# Editing a minibinder against a lungfish CD94-like protein

The target is natural killer cells antigen CD94-like isoform X2, from Protopterus annectens.

Target sequence: MEVADYSKNLIVCPNQWLIYNQRCYFISEEKRTRDQSWQYCKSQGAALLTINDKKELDVITALLDKNSYYWIGLSCSMESTLIWDDKTPLQTNLFYKYCYTEYCFAFGLYSEYKHSCYQSERWICEKASTQIQI

Starting minibinder: MSDEWRLVESVVKRRGSSTPLRLRLGDLLIPEDADPAEVEEITLVLRSGDRRRRITLRAKPVPVGDELVVFFLVERIEDL

Predicted complex (target, then binder):
Amino acid sequence: MEVADYSKNLIVCPNQWLIYNQRCYFISEEKRTRDQSWQYCKSQGAALLTINDKKELDVITALLDKNSYYWIGLSCSMESTLIWDDKTPLQTNLFYKYCYTEYCFAFGLYSEYKHSCYQSERWICEKASTQIQI
Amino acid sequence: MSDEWRLVESVVKRRGSSTPLRLRLGDLLIPEDADPAEVEEITLVLRSGDRRRRITLRAKPVPVGDELVVFFLVERIEDL
Repeated sequence: MEVADYSKNLIVCPNQWLIYNQRCYFISEEKRTRDQSWQYCKSQGAALLTINDKKELDVITALLDKNSYYWIGLSCSMESTLIWDDKTPLQTNLFYKYCYTEYCFAFGLYSEYKHSCYQSERWICEKASTQIQI
Repeated sequence: MSDEWRLVESVVKRRGSSTPLRLRLGDLLIPEDADPAEVEEITLVLRSGDRRRRITLRAKPVPVGDELVVFFLVERIEDL
């Protein structure tokens, strides 16, 4: 049974957050700059989203508004390559690796995600869930 | 020192049913014979010492390719 692993463990996330695959996700309705979005996630004990594999990408994408952009934990390195904030290696089968250092990146469903770092966009936080043994 | 929250009660509401199914302590979060894709809402009551807390989870089914993925929104947390 793979609908959500809640049948064996109780997963706890903050109020108004989504539970999926033993993690907590927050998808904002409001918009903020990238730095403000980063600070919000940190204040919640979380981080901007890191996408680990194709399945997670597909699942998160299905939740998003097609006309919106979202700040996630992806930034441009000094060497003009995309990197995750948490140092997870970039999945080059999922993301084009080259970038421009003068821009920040907001994730979007059907368009380029190169944006000014001061533009206000929605954002996605993630954190580890708390489990209660049943 | 019992700060640990423990599950005391779980009630699962299924799609198209007006009668919630009450789970006993020790049962799985949903009944073993229930289709998780049919779950609409889960209400949990947790206890820590003399404190009780109710958590309401809303099922959010989302199609991903050929499968249906179910997220749970933490809709409400109430101190009792």

All structures here are computed, and every statement about binding is a prediction drawn from a modeled interface, with nothing measured.

## Round 1: Val70→Ile/Leu73→Gln

Due to Val70→Ile/Leu73→Gln, the predicted interaction is undermined. In the binder's fourth strand, Leu73 rests against target Gln16 and Leu18. Glutamine keeps both contacts and adds a hydrogen bond to the Gln16 backbone, but a polar amide may be a poorer neighbor for Leu18. Ile70 loses valine's faint touch on target Tyr20, while binder Ile55 gains contact with target Val12. Either edit could be responsible, and the starting design remains the template.

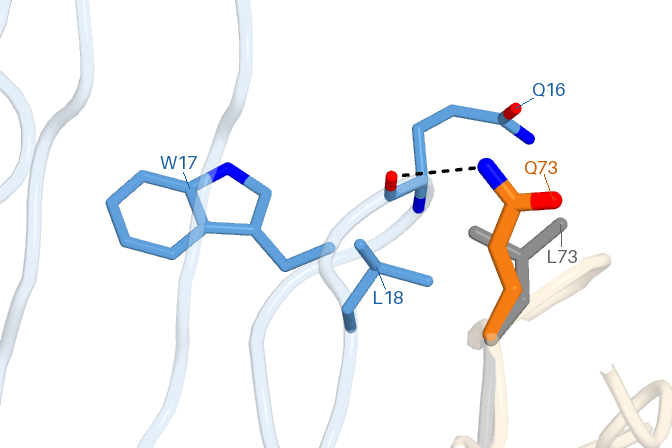
Leu73→Gln beside target Gln16, Trp17 and Leu18, with the old side chain gray, the new one orange and target residues blue. Dashes in these pictures mark polar contacts in a single prediction; a bond that most other predictions lack is treated as absent in the text.

## Round 2: Glu67→Asp/Ile77→His

The Glu67→Asp/Ile77→His variant is predicted to bind more weakly than the template. Both edits sit in the fourth strand. Glu67 forms a salt bridge with target Lys55, which aspartate loses, probably because it is one carbon shorter. Position 77 moves its packing from target Asn15 to Pro14, and binder Arg76 gains a backbone hydrogen bond to Asn15. The broken bridge is a plausible but unproven cause, and the pair is dropped.

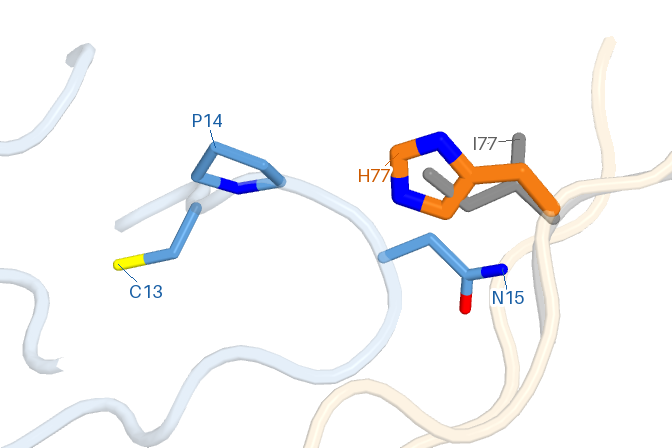
Ile77→His near target Cys13, Pro14 and Asn15.

## Round 3: Arg14→Leu/Ala34→Ile

For binding to the target, Arg14→Leu/Ala34→Ile is predicted to be beneficial. Position 14 lies in the binder's first strand and position 34 in a loop. Both become more hydrophobic, yet neither holds a steady target contact before or after, so the contacts leave the gain unexplained. This variant becomes the template.

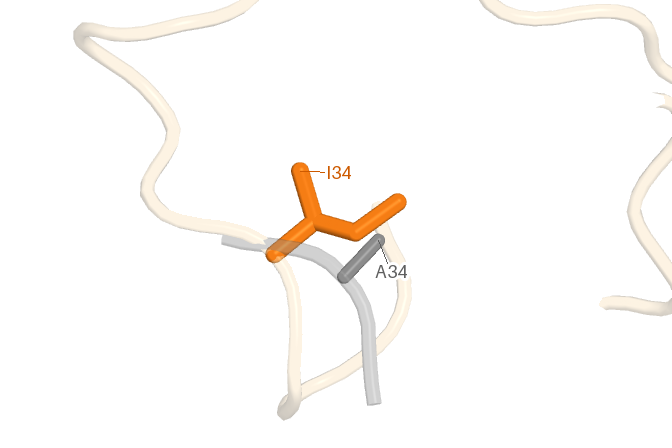
Ala34→Ile, with no target residue close enough to draw.

## Round 4: Leu28→Phe/Leu44→Phe/Arg76→Ile

Following Leu28→Phe/Leu44→Phe/Arg76→Ile, the binder is expected to bind about as strongly as before. In the second strand, Phe44 sits on target Leu10 as leucine did. Loop residue Phe28 now grazes target Tyr6, and position 76 goes from brushing target Asn15 to hydrogen bonding with it through the backbone. The pose shifts, with binder Leu46 reaching target Leu10 and binder Ile55 reaching target Val12. The extra contacts bring no net gain, so the template stays.

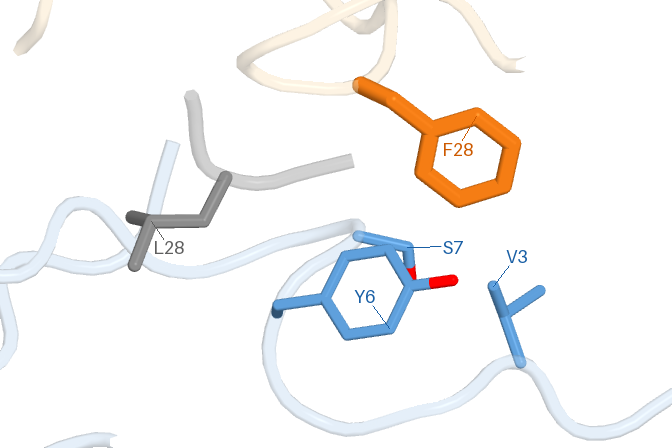
Leu28→Phe near target Val3, Tyr6 and Ser7, with the old binder laid onto the new pose.

## Round 5: Pro63→Trp/Val74→His

What Pro63→Trp/Val74→His produces is much weaker predicted binding. Val74, in the fourth strand, nestles among target Cys13, Pro14, Asn15 and Ile19, while its backbone pairs with Gln16 and Trp17. Histidine keeps that pairing and hydrogen bonds to the Cys13 backbone, but trades Pro14 and Asn15 for Val12. Binder Phe72 also stops packing against target Ile19.

The ring may be too bulky for this spot. However, position 63 in the third strand changes too, although it only skims target Ala62 either way. Neither edit is kept.

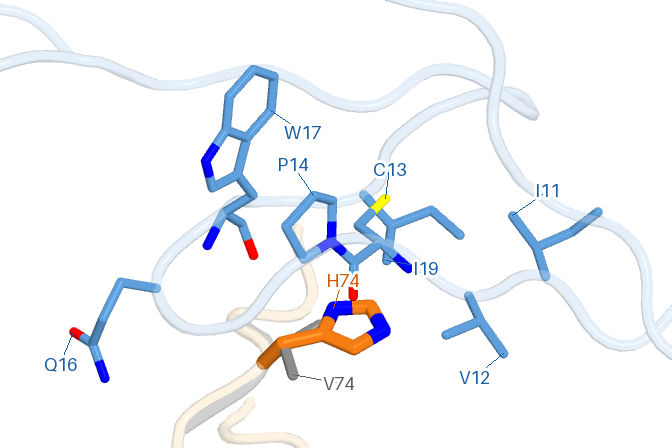
Val74→His among target Ile11, Val12, Cys13, Pro14, Gln16, Trp17 and Ile19.

## Round 6: Val74→Ile/Arg76→Leu

With Val74→Ile/Arg76→Leu, the modeled interaction is weakened. Ile74 keeps all of valine's packing partners and backbone bonds, and Leu76 brushes target Asn15 as arginine did. The contacts show no cause. A site too snug for one extra carbon would fit the histidine result, but losing arginine could also matter. The template is unchanged.

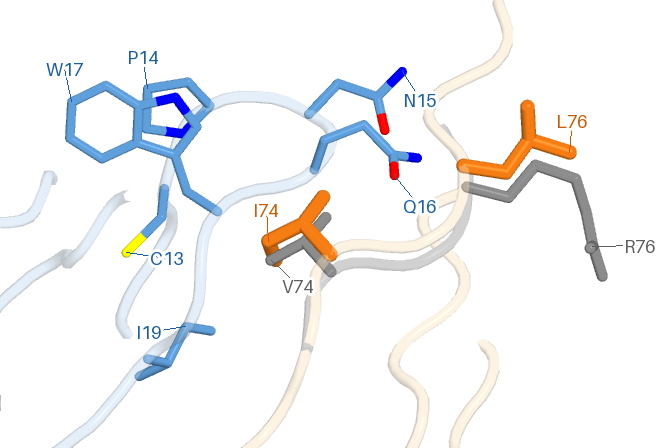
Val74→Ile/Arg76→Leu beside target Cys13, Pro14, Asn15, Gln16, Trp17 and Ile19.

## Round 7: Gly26→Leu/Val74→Leu

Set against the template, the Gly26→Leu/Val74→Leu variant is predicted to bind far more weakly. The model finds no reliable placement for it, so its contacts cannot be read. Leucine could crowd the site Val74 fills, as with the other larger replacements. Gly26, which lightly touches target Tyr6, may also give its loop a shape that leucine cannot adopt. Both edits are discarded.

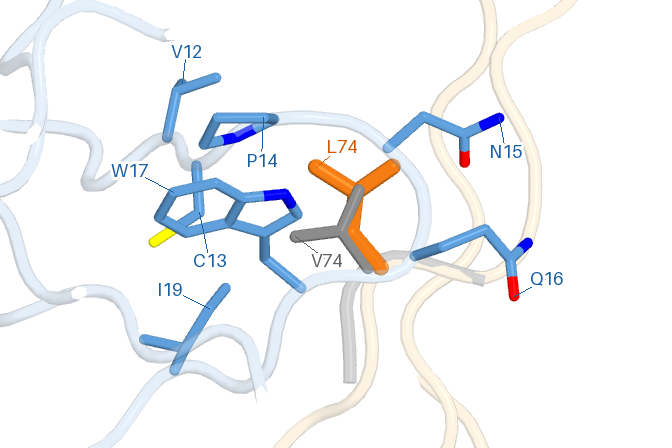
Val74→Leu near target Val12, Cys13, Pro14, Asn15, Gln16, Trp17 and Ile19.

## Round 8: Arg24→Phe/Glu75→Tyr/Ile77→Asn

For predicted binding, Arg24→Phe/Glu75→Tyr/Ile77→Asn is very harmful. Loop position 24 loses its light touch on target Tyr6. Tyr75 retains glutamate's backbone hydrogen bond to target Gln16, while Asn77 swaps isoleucine's packing on target Asn15 for a backbone hydrogen bond. The pose shifts, and binder Leu46 meets target Leu10.

As in round 2, a polar residue at 77 accompanies a decline, hinting that nonpolar packing there is useful. The three edits cannot be separated, and none is carried forward.

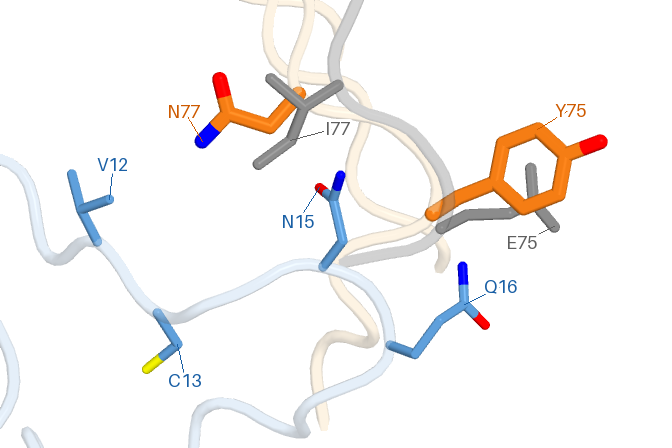
Glu75→Tyr/Ile77→Asn near target Val12, Cys13, Asn15 and Gln16.

## Round 9: Val64→Leu/Glu75→Thr

Following Val64→Leu/Glu75→Thr, the binder is predicted to hold the target more weakly. In the third strand, Leu64 lies against Asp58 and Val59 of a target helix, just as valine did. Thr75 keeps the backbone bond to target Gln16, and binder Arg76 gains one to target Asn15.

No contact loss accounts for the result. Leucine may fit the helix less neatly, or glutamate's charge may matter. The template stands.

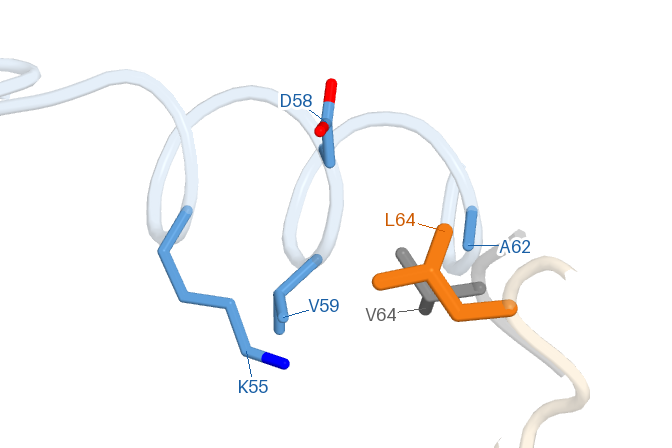
Val64→Leu against target Lys55, Asp58, Val59 and Ala62.

## Round 10: Arg22→Pro/Leu28→Asp

What Arg22→Pro/Leu28→Asp brings is tighter predicted binding. Neither loop position has a steady target contact in either form, but binder Leu25, between them, now packs against target Ile134. Proline restricts the backbone and aspartate is comfortable in water, so together they may settle the loop into a shape that presents Leu25 better. Both edits join the template.

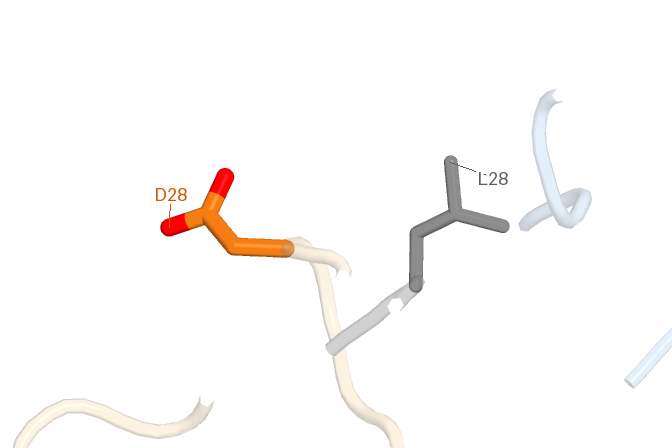
Leu28→Asp, with the old binder laid onto the new pose and no target residue close enough to draw.

## Round 11: Leu23→Tyr/Ile30→Val/Asp33→Gly

Due to Leu23→Tyr/Ile30→Val/Asp33→Gly, the computed interaction is reinforced. All three are loop positions with no steady target contact before or after. An effect on loop shape is possible, but the contacts neither explain the gain nor single out an edit. All three are carried forward.

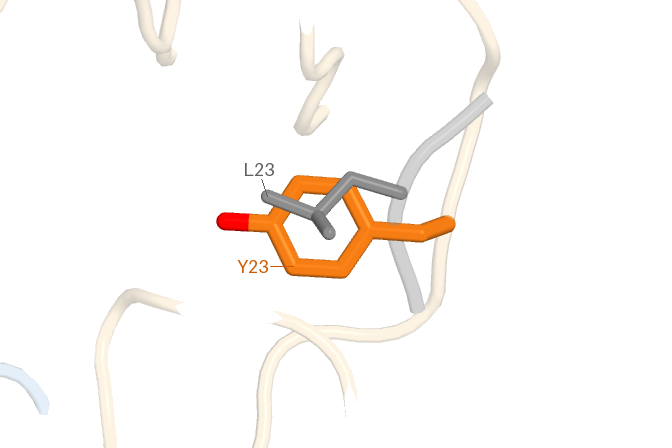
Leu23→Tyr, with no target residue near enough to show.

## Round 12: Thr19→Glu/Ala59→Gly

The Thr19→Glu/Ala59→Gly variant and the template are predicted to bind about equally. Position 19 gains a negative charge in a binder loop, and position 59 loses a methyl group in the third strand. Neither engages the target steadily in either version, which fits the flat result. The template is retained.

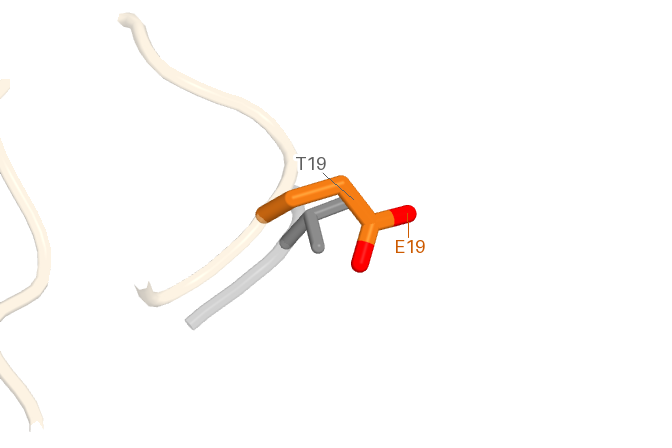
Thr19→Glu, with no target residue within drawing range.

## Round 13: Phe72→Arg/Glu75→Gln

For binding to the target, Phe72→Arg/Glu75→Gln is predicted to be strongly detrimental. Phe72, in the fourth strand, pairs backbones with target Ile19 and packs against it. Arginine does both too, Gln75 keeps the backbone bond to target Gln16, and binder Leu29 gains contact with target Leu10.

The contact partners therefore don't explain the drop. A flexible, charged arginine probably covers the hydrophobic Ile19 less well than an aromatic ring, though glutamate's charge is lost again as well. The pair is set aside.

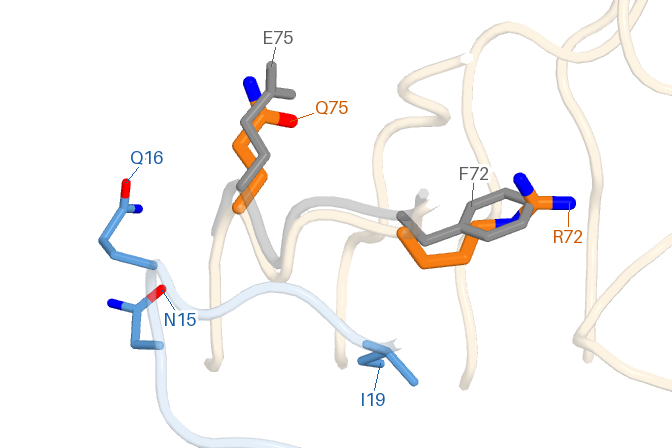
Phe72→Arg/Glu75→Gln beside target Asn15, Gln16 and Ile19.

## Round 14: Thr19→Glu/Pro20→Arg

After Thr19→Glu/Pro20→Arg, modeled binding is about as strong as before. These neighboring loop positions take on opposite charges, and neither has a steady target contact before or after. Glu19 has now appeared in two neutral variants, suggesting a tolerant spot on the binder. The template stays as it is.

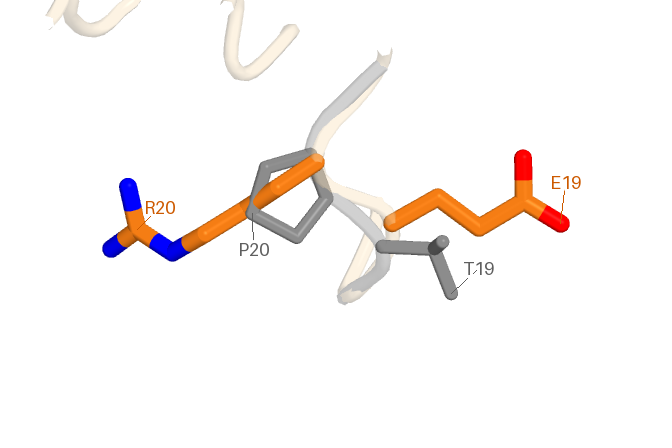
Thr19→Glu/Pro20→Arg, with no target residue close enough to draw.

## Round 15: Leu25→Phe/Ile55→Met/Glu75→Met

What Leu25→Phe/Ile55→Met/Glu75→Met yields is weaker predicted binding. Loop residue Phe25 keeps leucine's contacts with target Leu10 and Ile134. In the third strand, Met55 packs against target Val12, which isoleucine only grazed. Met75 preserves the backbone bond to target Gln16, and binder Arg76 adds one to target Asn15.

The contacts offer no reason for the decline. Every variant replacing Glu75 has fared worse, so its charge may help, but other edits always came along. These edits are not kept.

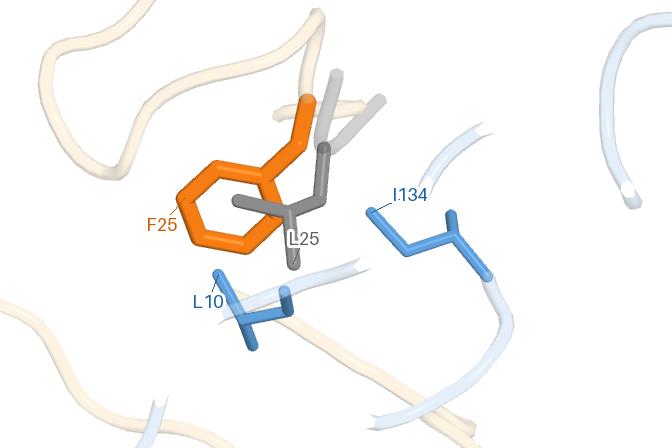
Leu25→Phe against target Leu10 and Ile134.

## Round 16: Asp27→Val/Ile34→Val

With Asp27→Val/Ile34→Val, the predicted interaction is essentially undisturbed. Loop residue Asp27 packs against target Lys8 and forms a salt bridge with it, but also sits near the like-charged target Asp5. Valine gives up both attraction and repulsion, which may roughly cancel, and makes a backbone hydrogen bond to target Gln22. Position 34 still has no steady contact. The template is not replaced.

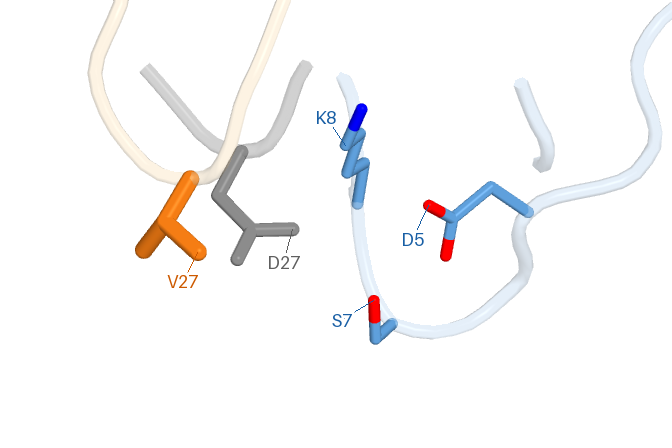
Asp27→Val near target Asp5, Ser7 and Lys8.

## What this target wants from a binder

The best design comes from round 11 and carries Arg14→Leu/Arg22→Pro/Leu23→Tyr/Leu28→Asp/Ile30→Val/Asp33→Gly/Ala34→Ile. It is predicted to bind far better than the starting design, with a confidently modeled interface.

Final sequence: MSDEWRLVESVVKLRGSSTPLPYRLGDDLVPEGIDPAEVEEITLVLRSGDRRRRITLRAKPVPVGDELVVFFLVERIEDL

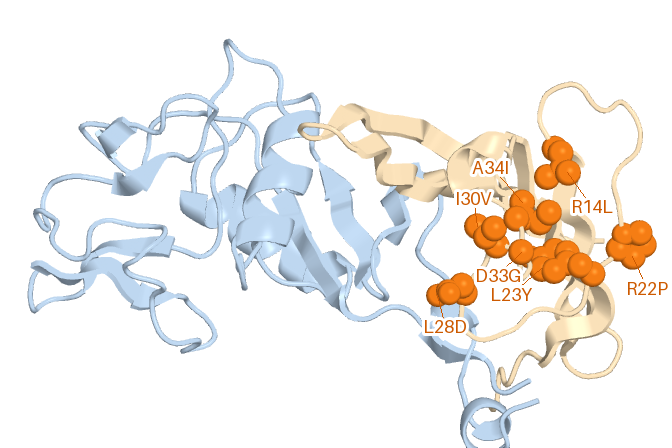
The final complex, with the target pale blue, the binder pale orange and side chains that differ from the start as orange spheres.

The predictions favor preserving the binder's fourth strand, where the backbones of Phe72 and Val74 pair with target Ile19, Gln16 and Trp17. They favor a small, branched valine at 74, an aromatic ring at 72, nonpolar Leu73 and Ile77, and glutamate at 75. Binder Glu67 supplies an acid long enough to reach target Lys55. These preferences are inferred, since no edit was tested alone.

Hydrophobic side chains carry most of the remaining interface. Binder Val69 and Phe71 cover target Tyr20 and Val59, with Phe71 also reaching Leu18 and Leu63. Binder Val62 and Val64 lie along the target helix at Asp58, Val59 and Ala62. Binder leucines do the rest: 25 and 44 on target Leu10, 29 and 57 on Ile19, 46 on Ile132, and 7 and 25 on Ile134.

The predictions argue against enlarging binder Val74, putting charge at 72, shortening Glu67 or trading nonpolar packing for extra hydrogen bonds. Every predicted gain comes from positions without steady target contact, mostly in loops, so the favored approach is to keep the paired strand intact and vary the loops around it.